The target was COX assembly mitochondrial protein from Mesangiospermae, in a sequence that may be only one domain of it.

Target sequence: MEEVGRDRTGCENLQRALSECHQRFGPGATRDAACRHLNRALAECLVSFVCPEESEAVRTLCGSGGTRLKRSQCQQAQLSLSVCISSHQPD

Starting nanobody, numbered sequentially along the chain: QVQLVESGGGLVQAGGSLRLSCAASGSISSFDVMGWYRQAPGKQRELVATINSGGLAAYADSVKGRFTISRDNAKNTVYLQMNSLKPEDTAVYYCRHVLVDRIGLRWYWGQGTQVTVSS

Predicted starting complex, target first:
């Protein structure tokens, strides 16, 4: 059984990195584009605590280029993750 | 702060079409999942469709082939095109939006828009 709350310490580093990226740019499209990769990395970190099995499936199945089967499995994992994230009821 | 504003609901005859819109205020450049849920009287709120930041969509079986979710990132808006509507589609439709920011994940609901499909 995974302890979700304790496994989020790595996300704090990404939160700090995103904040630092935002300090380099004023609000707007330039900041959004420049900091997008950090925002995505933070999102992937945070959702792994909310939807751990679905997140792991995406990491495993979408981490390589591959056959048509592997791309299909990656797509299904992404759909399952999206449904899990959307369906989450905080608290 | 982000606010979700829904529009496009109303009364329509069976077989007709409606297009729902949900505009999100603020700057939205973060990873997000957008979706639509619905709640009929006496029933639990259920997922209708989701779409991720890359445009990959999922649908409930009951709406596949009739409903299409799409998003316009420049306008921070998600749409639900509803075709071939049935009386069973009658419900309050809620926009659901998930954002990431420096503070964490944020989940938002719209206030809901009524869709009524008459026989």
């Amino acid at each position: 059984m995974e302890e979700v709350g304790r496994d989020r310490t790595g996300c704090e580093n990404l939160q700090r990195a995103l904040s630092e990226c935002h300090q380099r740019f004023g609000p707007g499209a330039t900041r959004d584009a420049a900091c997008r990769h950090l925002n995505r990395a933070l999102a992937e970190c945070l959702v792994s605590f909310v939807c751990p099995e679905e997140s792991e499936a995406v990491r495993t199945l979408c981490g390589s280029g591959g056959t048509r089967l592997k791309r299909s499995q990656c797509q299904q994992a992404q759909l399952s993750l999206s449904v899990c994230i959307s369906s989450h009821q905080p608290d | 702060q982000v606010q979700l504003v829904e529009s496009g609901g109303g009364l329509v005859q069976a077989g007709g079409s409606l297009r729902l819109s949900c505009a999100a205020s603020g700057s939205i450049s973060s990873f997000d999942v957008m979706g639509w849920y619905r709640q009929a009287p006496g029933k639990q709120r259920e997922l209708v469709a989701t779409i991720n930041s890359g445009g990959l969509a999922a649908y409930a079986d009951s709406v596949k082939g009739r409903f299409t979710i799409s998003r316009d990132n420049a306008k921070n808006t998600v749409y639900l095109q509803m075709n071939s509507l049935k009386p069973e589609d009658t419900a309050v439709y809620y926009c659901r939006h998930v954002l990431v920011d420096r503070i964490g994940l944020r989940w938002y609901w719209g206030q809901g828009t009524q869709v009524t499909v008459s026989s």

Every structure and every effect on binding described here was computed from models rather than measured, and should be read as a prediction.

The first step tested the mutation I28S in CDR1 of the starting nanobody. It was predicted to stabilize the complex, and S28 was carried forward. In the starting model, I28 made no lasting contact with the target. S28 formed a hydrogen bond with the target's D32. A likely reason is that a small polar side chain suits a place beside an acidic residue better than a greasy one with nothing nonpolar to touch.

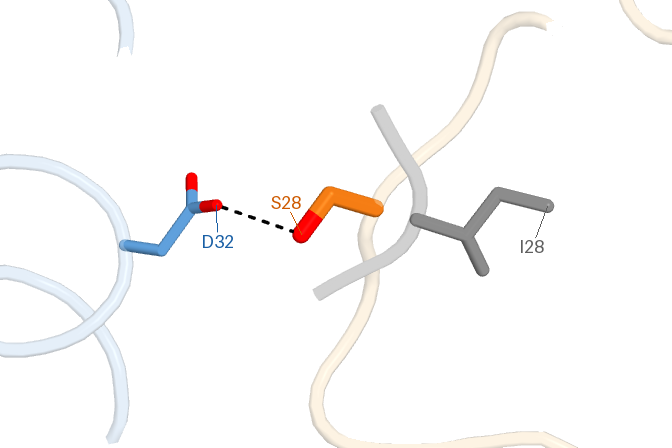
Close-up of I28S beside the target's D32, with the old side chain in gray, the new one in orange and the target in blue. Each close-up shows one of several predicted models, with close polar atoms joined by dashes; some don't hold up in repeat predictions, and the text doesn't count them.

The next step placed the mutation V98N in CDR3. It was predicted to diminish binding relative to the running best, so V98 was kept. Both side chains rested against the target's I85, but asparagine set a polar amide against that nonpolar surface, which probably suited it less well. Two contacts elsewhere also disappeared: the hydrogen bond from the binder's S30 to N39 and the contact of its A58 with L79.

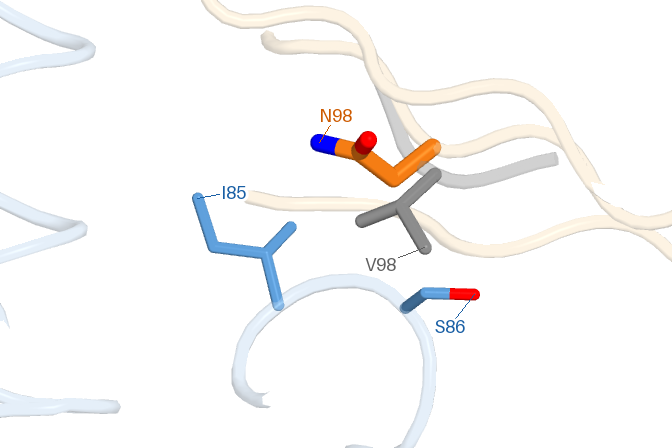
Close-up of V98N near the target's I85 and S86.

I103L followed, also in CDR3, exchanging one branched nonpolar side chain for another of equal size. Predicted binding was essentially unchanged, and I103 stayed. The one listed contact at this position was a hydrogen bond from the binder's backbone to the target's Q15, and it survived. Since the backbone made it, a change of side chain could plausibly leave it alone.

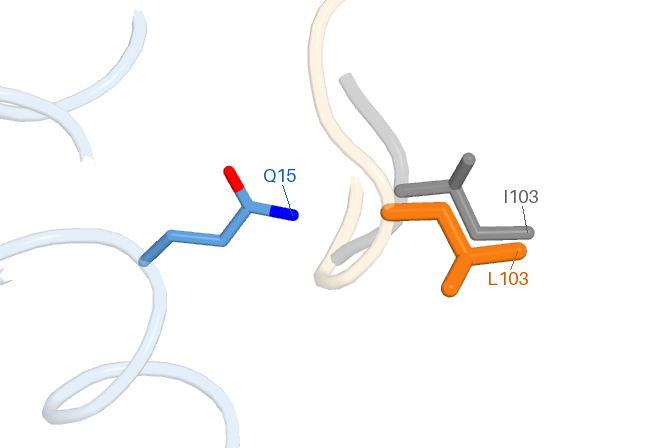
Close-up of I103L near the target's Q15.

The step after that returned to CDR1 with S28N. The complex was predicted to be about as stable as before, and S28 remained in the running best. N28 kept the hydrogen bond to the target's D32, while Y37 in the binder's framework gained one to S87. Serine and asparagine are both uncharged and polar, which probably explains why either could serve beside this acid.

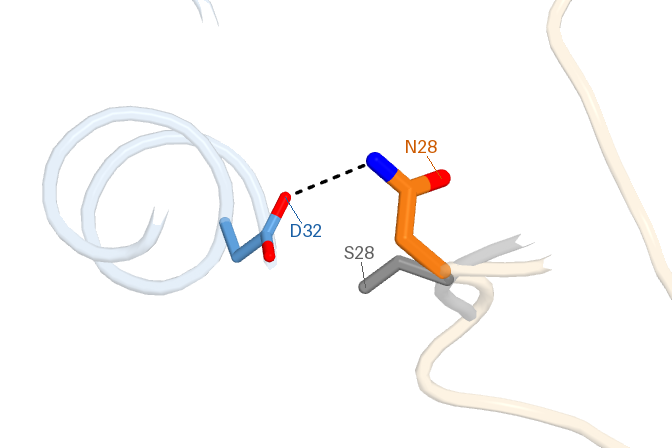
Close-up of S28N near the target's D32.

V100Y then brought a large aromatic ring into CDR3. It was predicted to destabilize the complex, and V100 was retained. Valine had touched the target's L42 and A43 while its backbone hydrogen-bonded to N39. Tyrosine kept both nonpolar neighbors and added L46, but the bond to N39 was lost, as was the one from the binder's I103 to Q15. The larger side chain may have fitted only at the expense of these backbone bonds.

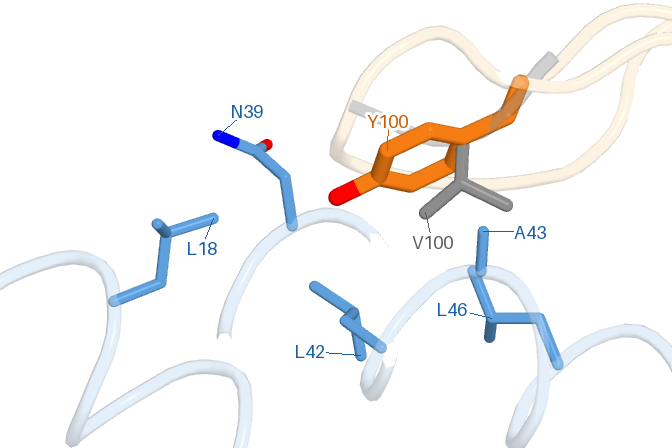
Close-up of V100Y near the target's L18, N39, L42, A43 and L46.

At position 104, also in CDR3, the mutation was G104M. It was predicted to boost binding, and M104 joined S28 in the running best. Glycine, with no side chain to offer, had made only marginal contact with the target's Q15 and L46. Methionine reached E3, G5 and R6 near the target's N-terminus, and its long, nonpolar side chain probably helped by covering surface that glycine left open. The surroundings shifted as well: the binder's F31 and I103 gained contacts, whereas S30, R102 and L105 each lost one.

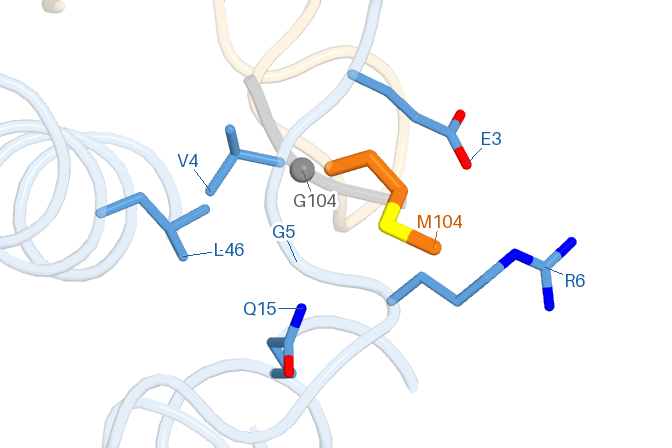
Close-up of G104M near the target's E3, V4, G5, R6, Q15 and L46.

I103L was then tried again, now with M104 present. Predicted binding again held steady, and I103 was kept. Leucine preserved the backbone hydrogen bond to the target's Q15 and the contacts with L18 and S19, though it no longer rested against Q15. The backbone bond from the binder's V100 to N39 also vanished, without a visible penalty. The two residues are alike in size and polarity, which fits the small effect.

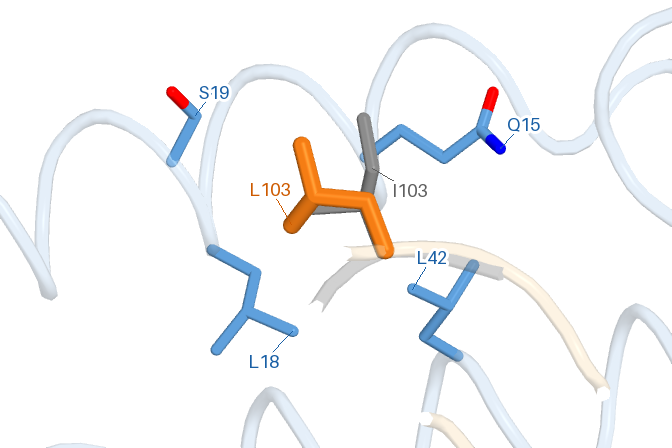
Close-up of I103L near the target's Q15, L18, S19 and L42.

The next mutation, R96Q, lay at the start of CDR3. It was predicted to stabilize the complex, and Q96 was carried forward with S28 and M104. The side chain of R96 had hydrogen-bonded to the backbone of the target's S86 and H88. Q96 gave up H88 but engaged S86 more fully, bonding to both its backbone and its side chain and lying against it. A neutral amide may suit this spot better than a positive charge for which the model showed no acidic partner.

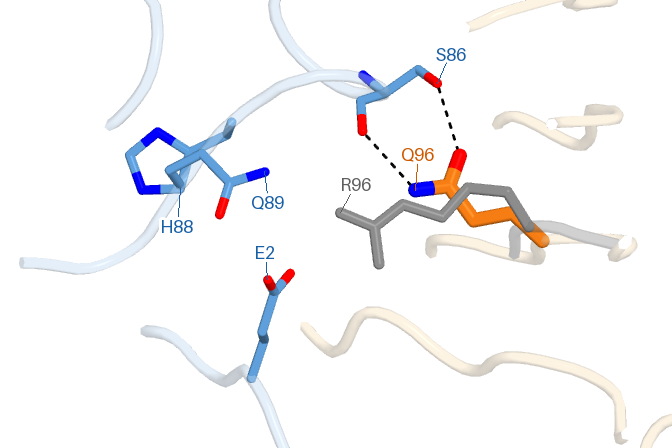
Close-up of R96Q near the target's E2, S86, H88 and Q89.

L105R put a long, charged side chain into the middle of CDR3. It was predicted to destabilize the complex severely, and L105 stayed. Leucine had lain against the target's L46 and V47, with its backbone hydrogen-bonded to that of V4. With arginine, the modelled arrangement was no longer reliable enough to read contacts from. The likeliest cause is the cost of forcing a positive charge into a nonpolar patch.

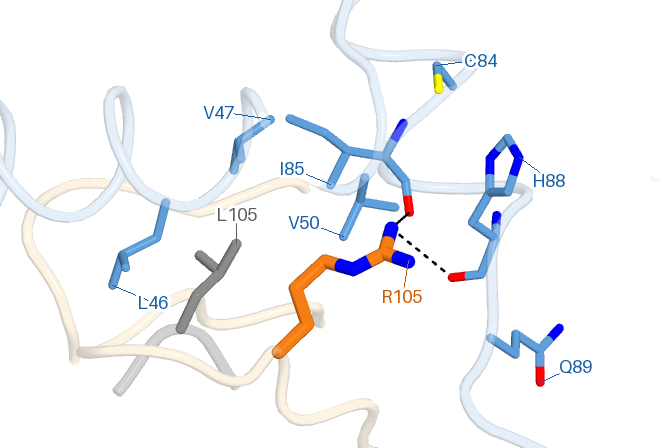
Close-up of L105R near the target's L46, V47, V50, C84, I85, H88 and Q89.

In CDR1, F31Y added a single hydroxyl group to an aromatic ring. The predicted stability of the complex did not change appreciably, and F31 was retained. Both rings touched the target's R40, A43 and E44. The aromatic surface probably did most of the work here, and the hydroxyl gained no listed hydrogen bond.

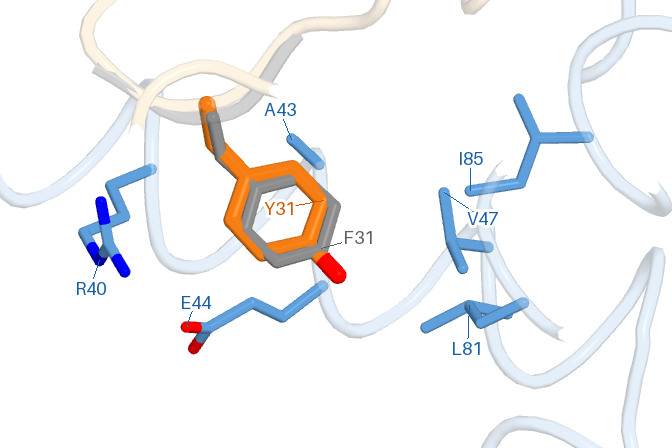
Close-up of F31Y near the target's R40, A43, E44, V47, L81 and I85.

I103V shortened the side chain at a position already tested with leucine. The mutation was predicted to bind about as well as the running best, which kept I103. Valine held the backbone hydrogen bond to the target's Q15 and still met Q15, L18 and S19. Elsewhere, the binder's Y37 lost its bond to the backbone of S87. Like leucine, valine is nonpolar, and that appears to be enough at this position.

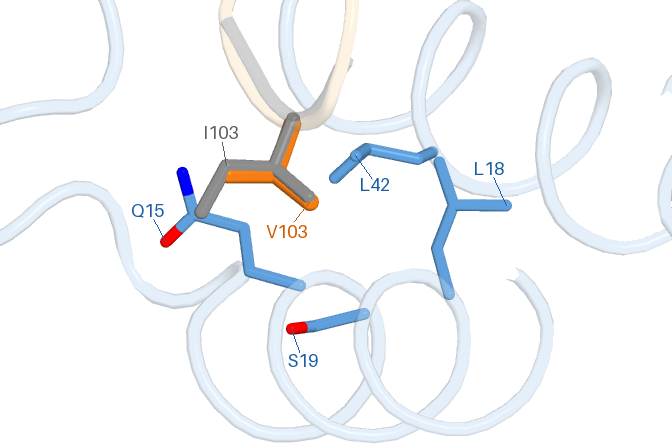
Close-up of I103V near the target's Q15, L18, S19 and L42.

W107F, near the end of CDR3, replaced a large aromatic side chain with a smaller one. It was predicted to diminish binding, so W107 remained. Tryptophan had touched the target's E2, E3, V4, V50 and H88, and its side chain had hydrogen-bonded to the backbone of I85. Phenylalanine kept only E2 and H88, along with the backbone bond to E2. It is smaller and cannot form a side-chain hydrogen bond, which probably accounts for much of the loss. Bonds from the binder's Y37 and Q96 to S86 went too, as did the contact of L47 with V83.

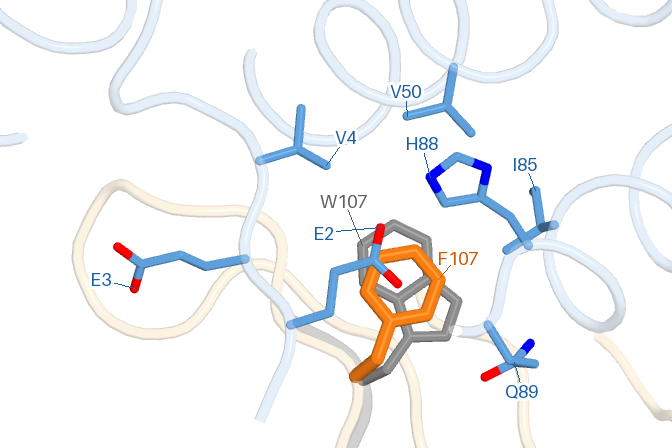
Close-up of W107F near the target's E2, E3, V4, V50, I85, H88 and Q89.

The mutation S30Y introduced a bulky aromatic residue into CDR1. Binding was predicted to be much the same, and S30 stayed in place. Tyrosine still lay against the target's R36, and its backbone gained a hydrogen bond to R40, while the binder's Y37 lost one to the backbone of S87. This gain and loss may roughly have offset each other.

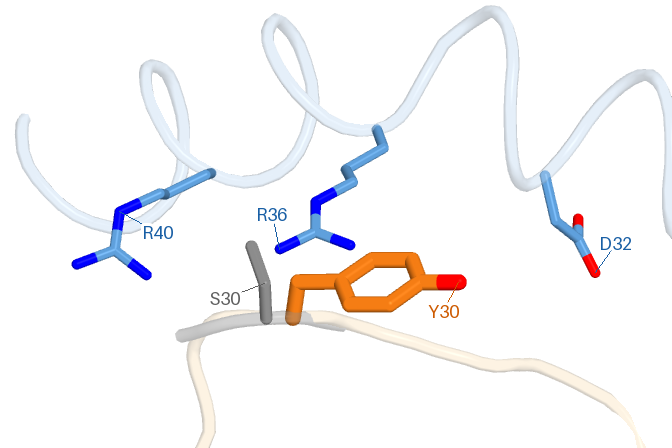
Close-up of S30Y near the target's D32, R36 and R40.

At the tryptophan position, W107K was tried next. It was predicted to destabilize the complex, and W107 was kept. Lysine retained the backbone bond to the target's E2, and its side chain bonded to the backbone of S86, but every nonpolar contact the tryptophan had made was gone. A flexible, charged chain probably could not replace that broad aromatic surface. The binder's M104 also lost G5 and R6, so part of the effect may have arisen next door.

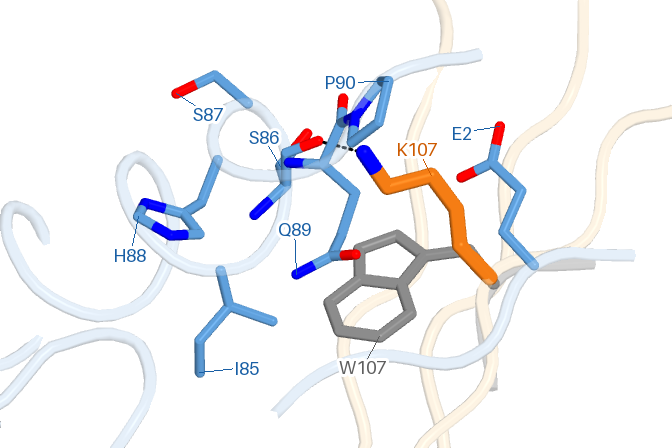
Close-up of W107K near the target's E2, I85, S86, S87, H88, Q89 and P90.

S29Y was another exchange of serine for tyrosine in CDR1. No clear change in binding was predicted, and S29 was retained. The hydrogen bond from S29 to the target's N39 was lost, leaving Y29 with little contact there. The binder's F31 also lost E44, and V33 lost S82. The contacts alone would suggest some harm, and they do not explain why none was predicted.

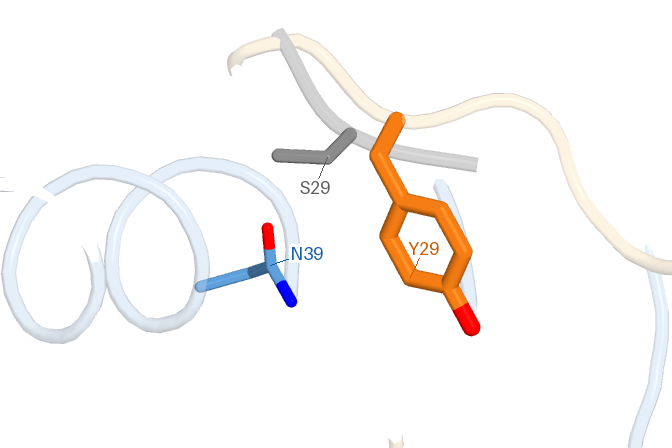
Close-up of S29Y near the target's N39.

In CDR2, L56G removed a whole nonpolar side chain. The complex was predicted to be about equally stable, and L56 stayed. Leucine had rested against the target's Q75, Q78 and L79, of which glycine grazed only L79. Two of those three neighbors are polar, so the leucine may have been contributing little.

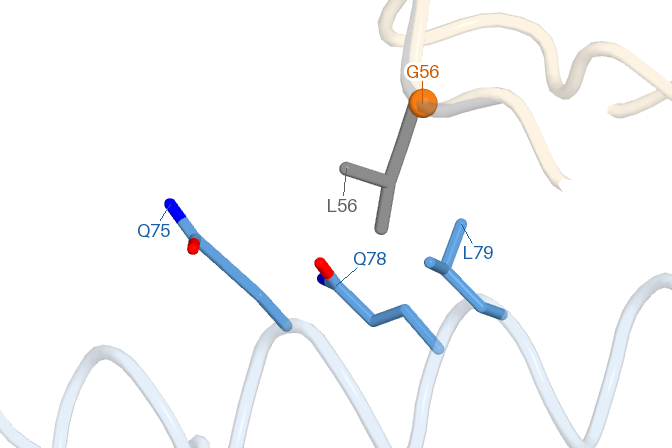
Close-up of L56G near the target's Q75, Q78 and L79.

The mutation R102H addressed a CDR3 arginine that had only slight contact with the target's L18 and H22. Predicted binding was unaltered, and R102 remained. Histidine lay against H22 and formed a hydrogen bond with it, yet this brought no predicted gain. The site may lie too far toward the margin of the interface for one such bond to matter.

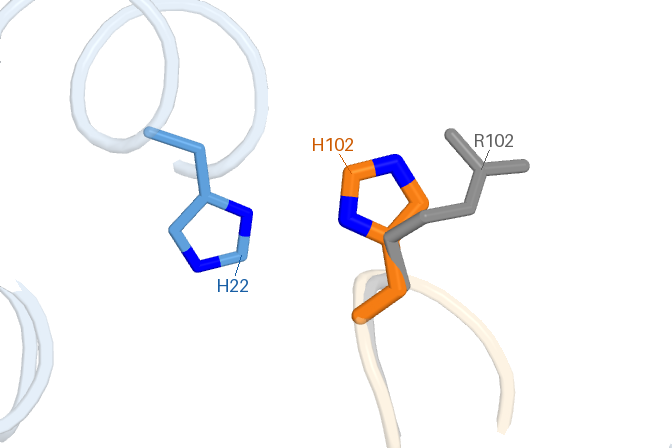
Close-up of R102H near the target's H22.

R102D then reversed the charge at the same position. Once more the effect on predicted stability was negligible, and R102 was kept. D102 also hydrogen-bonded to the target's H22. That a positive, an aromatic and a negative side chain performed alike suggests that this position has little influence.

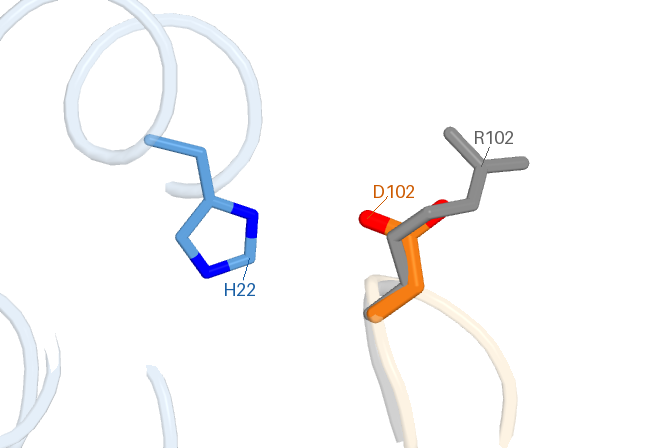
Close-up of R102D near the target's H22.

The last step, V100H, revisited a position where tyrosine had been tried. It was predicted to diminish binding drastically, and V100 was retained. Histidine touched the target's L42, A43 and L46, and its side chain hydrogen-bonded to N39, but the backbone bond to N39 was lost, as it had been with tyrosine. The contact list, which looks richer if anything, does not account for so large a drop. One possible cause is the cost of placing a polar ring against nonpolar residues.

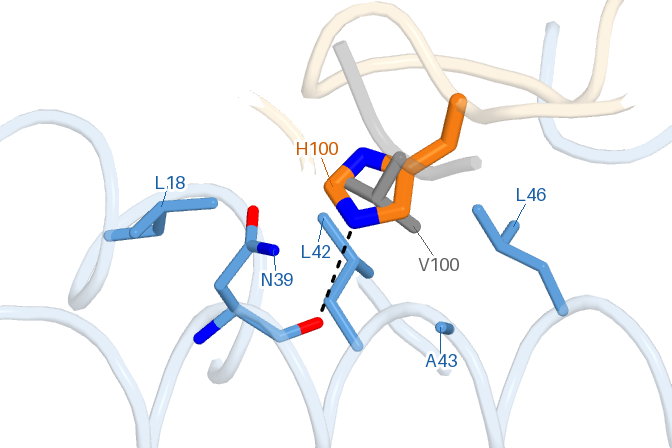
Close-up of V100H near the target's L18, N39, L42, A43 and L46.

The overall best design was therefore the starting nanobody with I28S, G104M and R96Q, and its predicted binding was far better than that of the start.

Final nanobody: QVQLVESGGGLVQAGGSLRLSCAASGSSSSFDVMGWYRQAPGKQRELVATINSGGLAAYADSVKGRFTISRDNAKNTVYLQMNSLKPEDTAVYYCQHVLVDRIMLRWYWGQGTQVTVSS

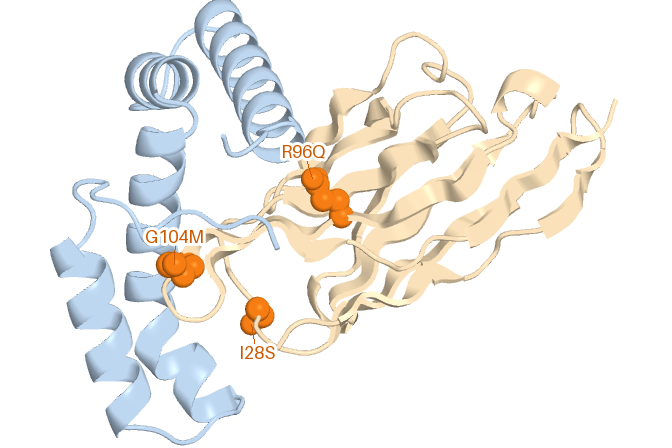
The whole final complex, with the target in pale blue, the binder in pale orange and the side chains that differ from the start as orange spheres.

Taken together, the predictions favor a binder that meets this target mainly through a nonpolar CDR3. Position 107 calls for tryptophan, since both a smaller ring and a lysine were predicted to weaken binding. Position 105 should stay nonpolar against L46 and V47, and a positive charge there is the clearest thing to avoid. Position 100 favors compact valine beside L42 and A43 over either larger ring tested, and position 98 favors valine over asparagine against I85. At position 104, a long nonpolar side chain that reaches the target's N-terminal segment is preferred to glycine.

Polar side chains are favored where the target offers polar partners: a small, uncharged one at position 28 beside D32, and glutamine rather than arginine at position 96 beside S86. Other positions appear more forgiving. Position 103 accepted three nonpolar residues, position 31 accepted either phenylalanine or tyrosine, and positions 29, 30, 56 and 102 tolerated every mutation tried. Extra contacts at such places brought no predicted gain, and V100H shows that a longer list of contacts need not mean a better binder. V33, Y37, L47 and R106 also touch the target in the final model, but they were never varied, so their importance remains open.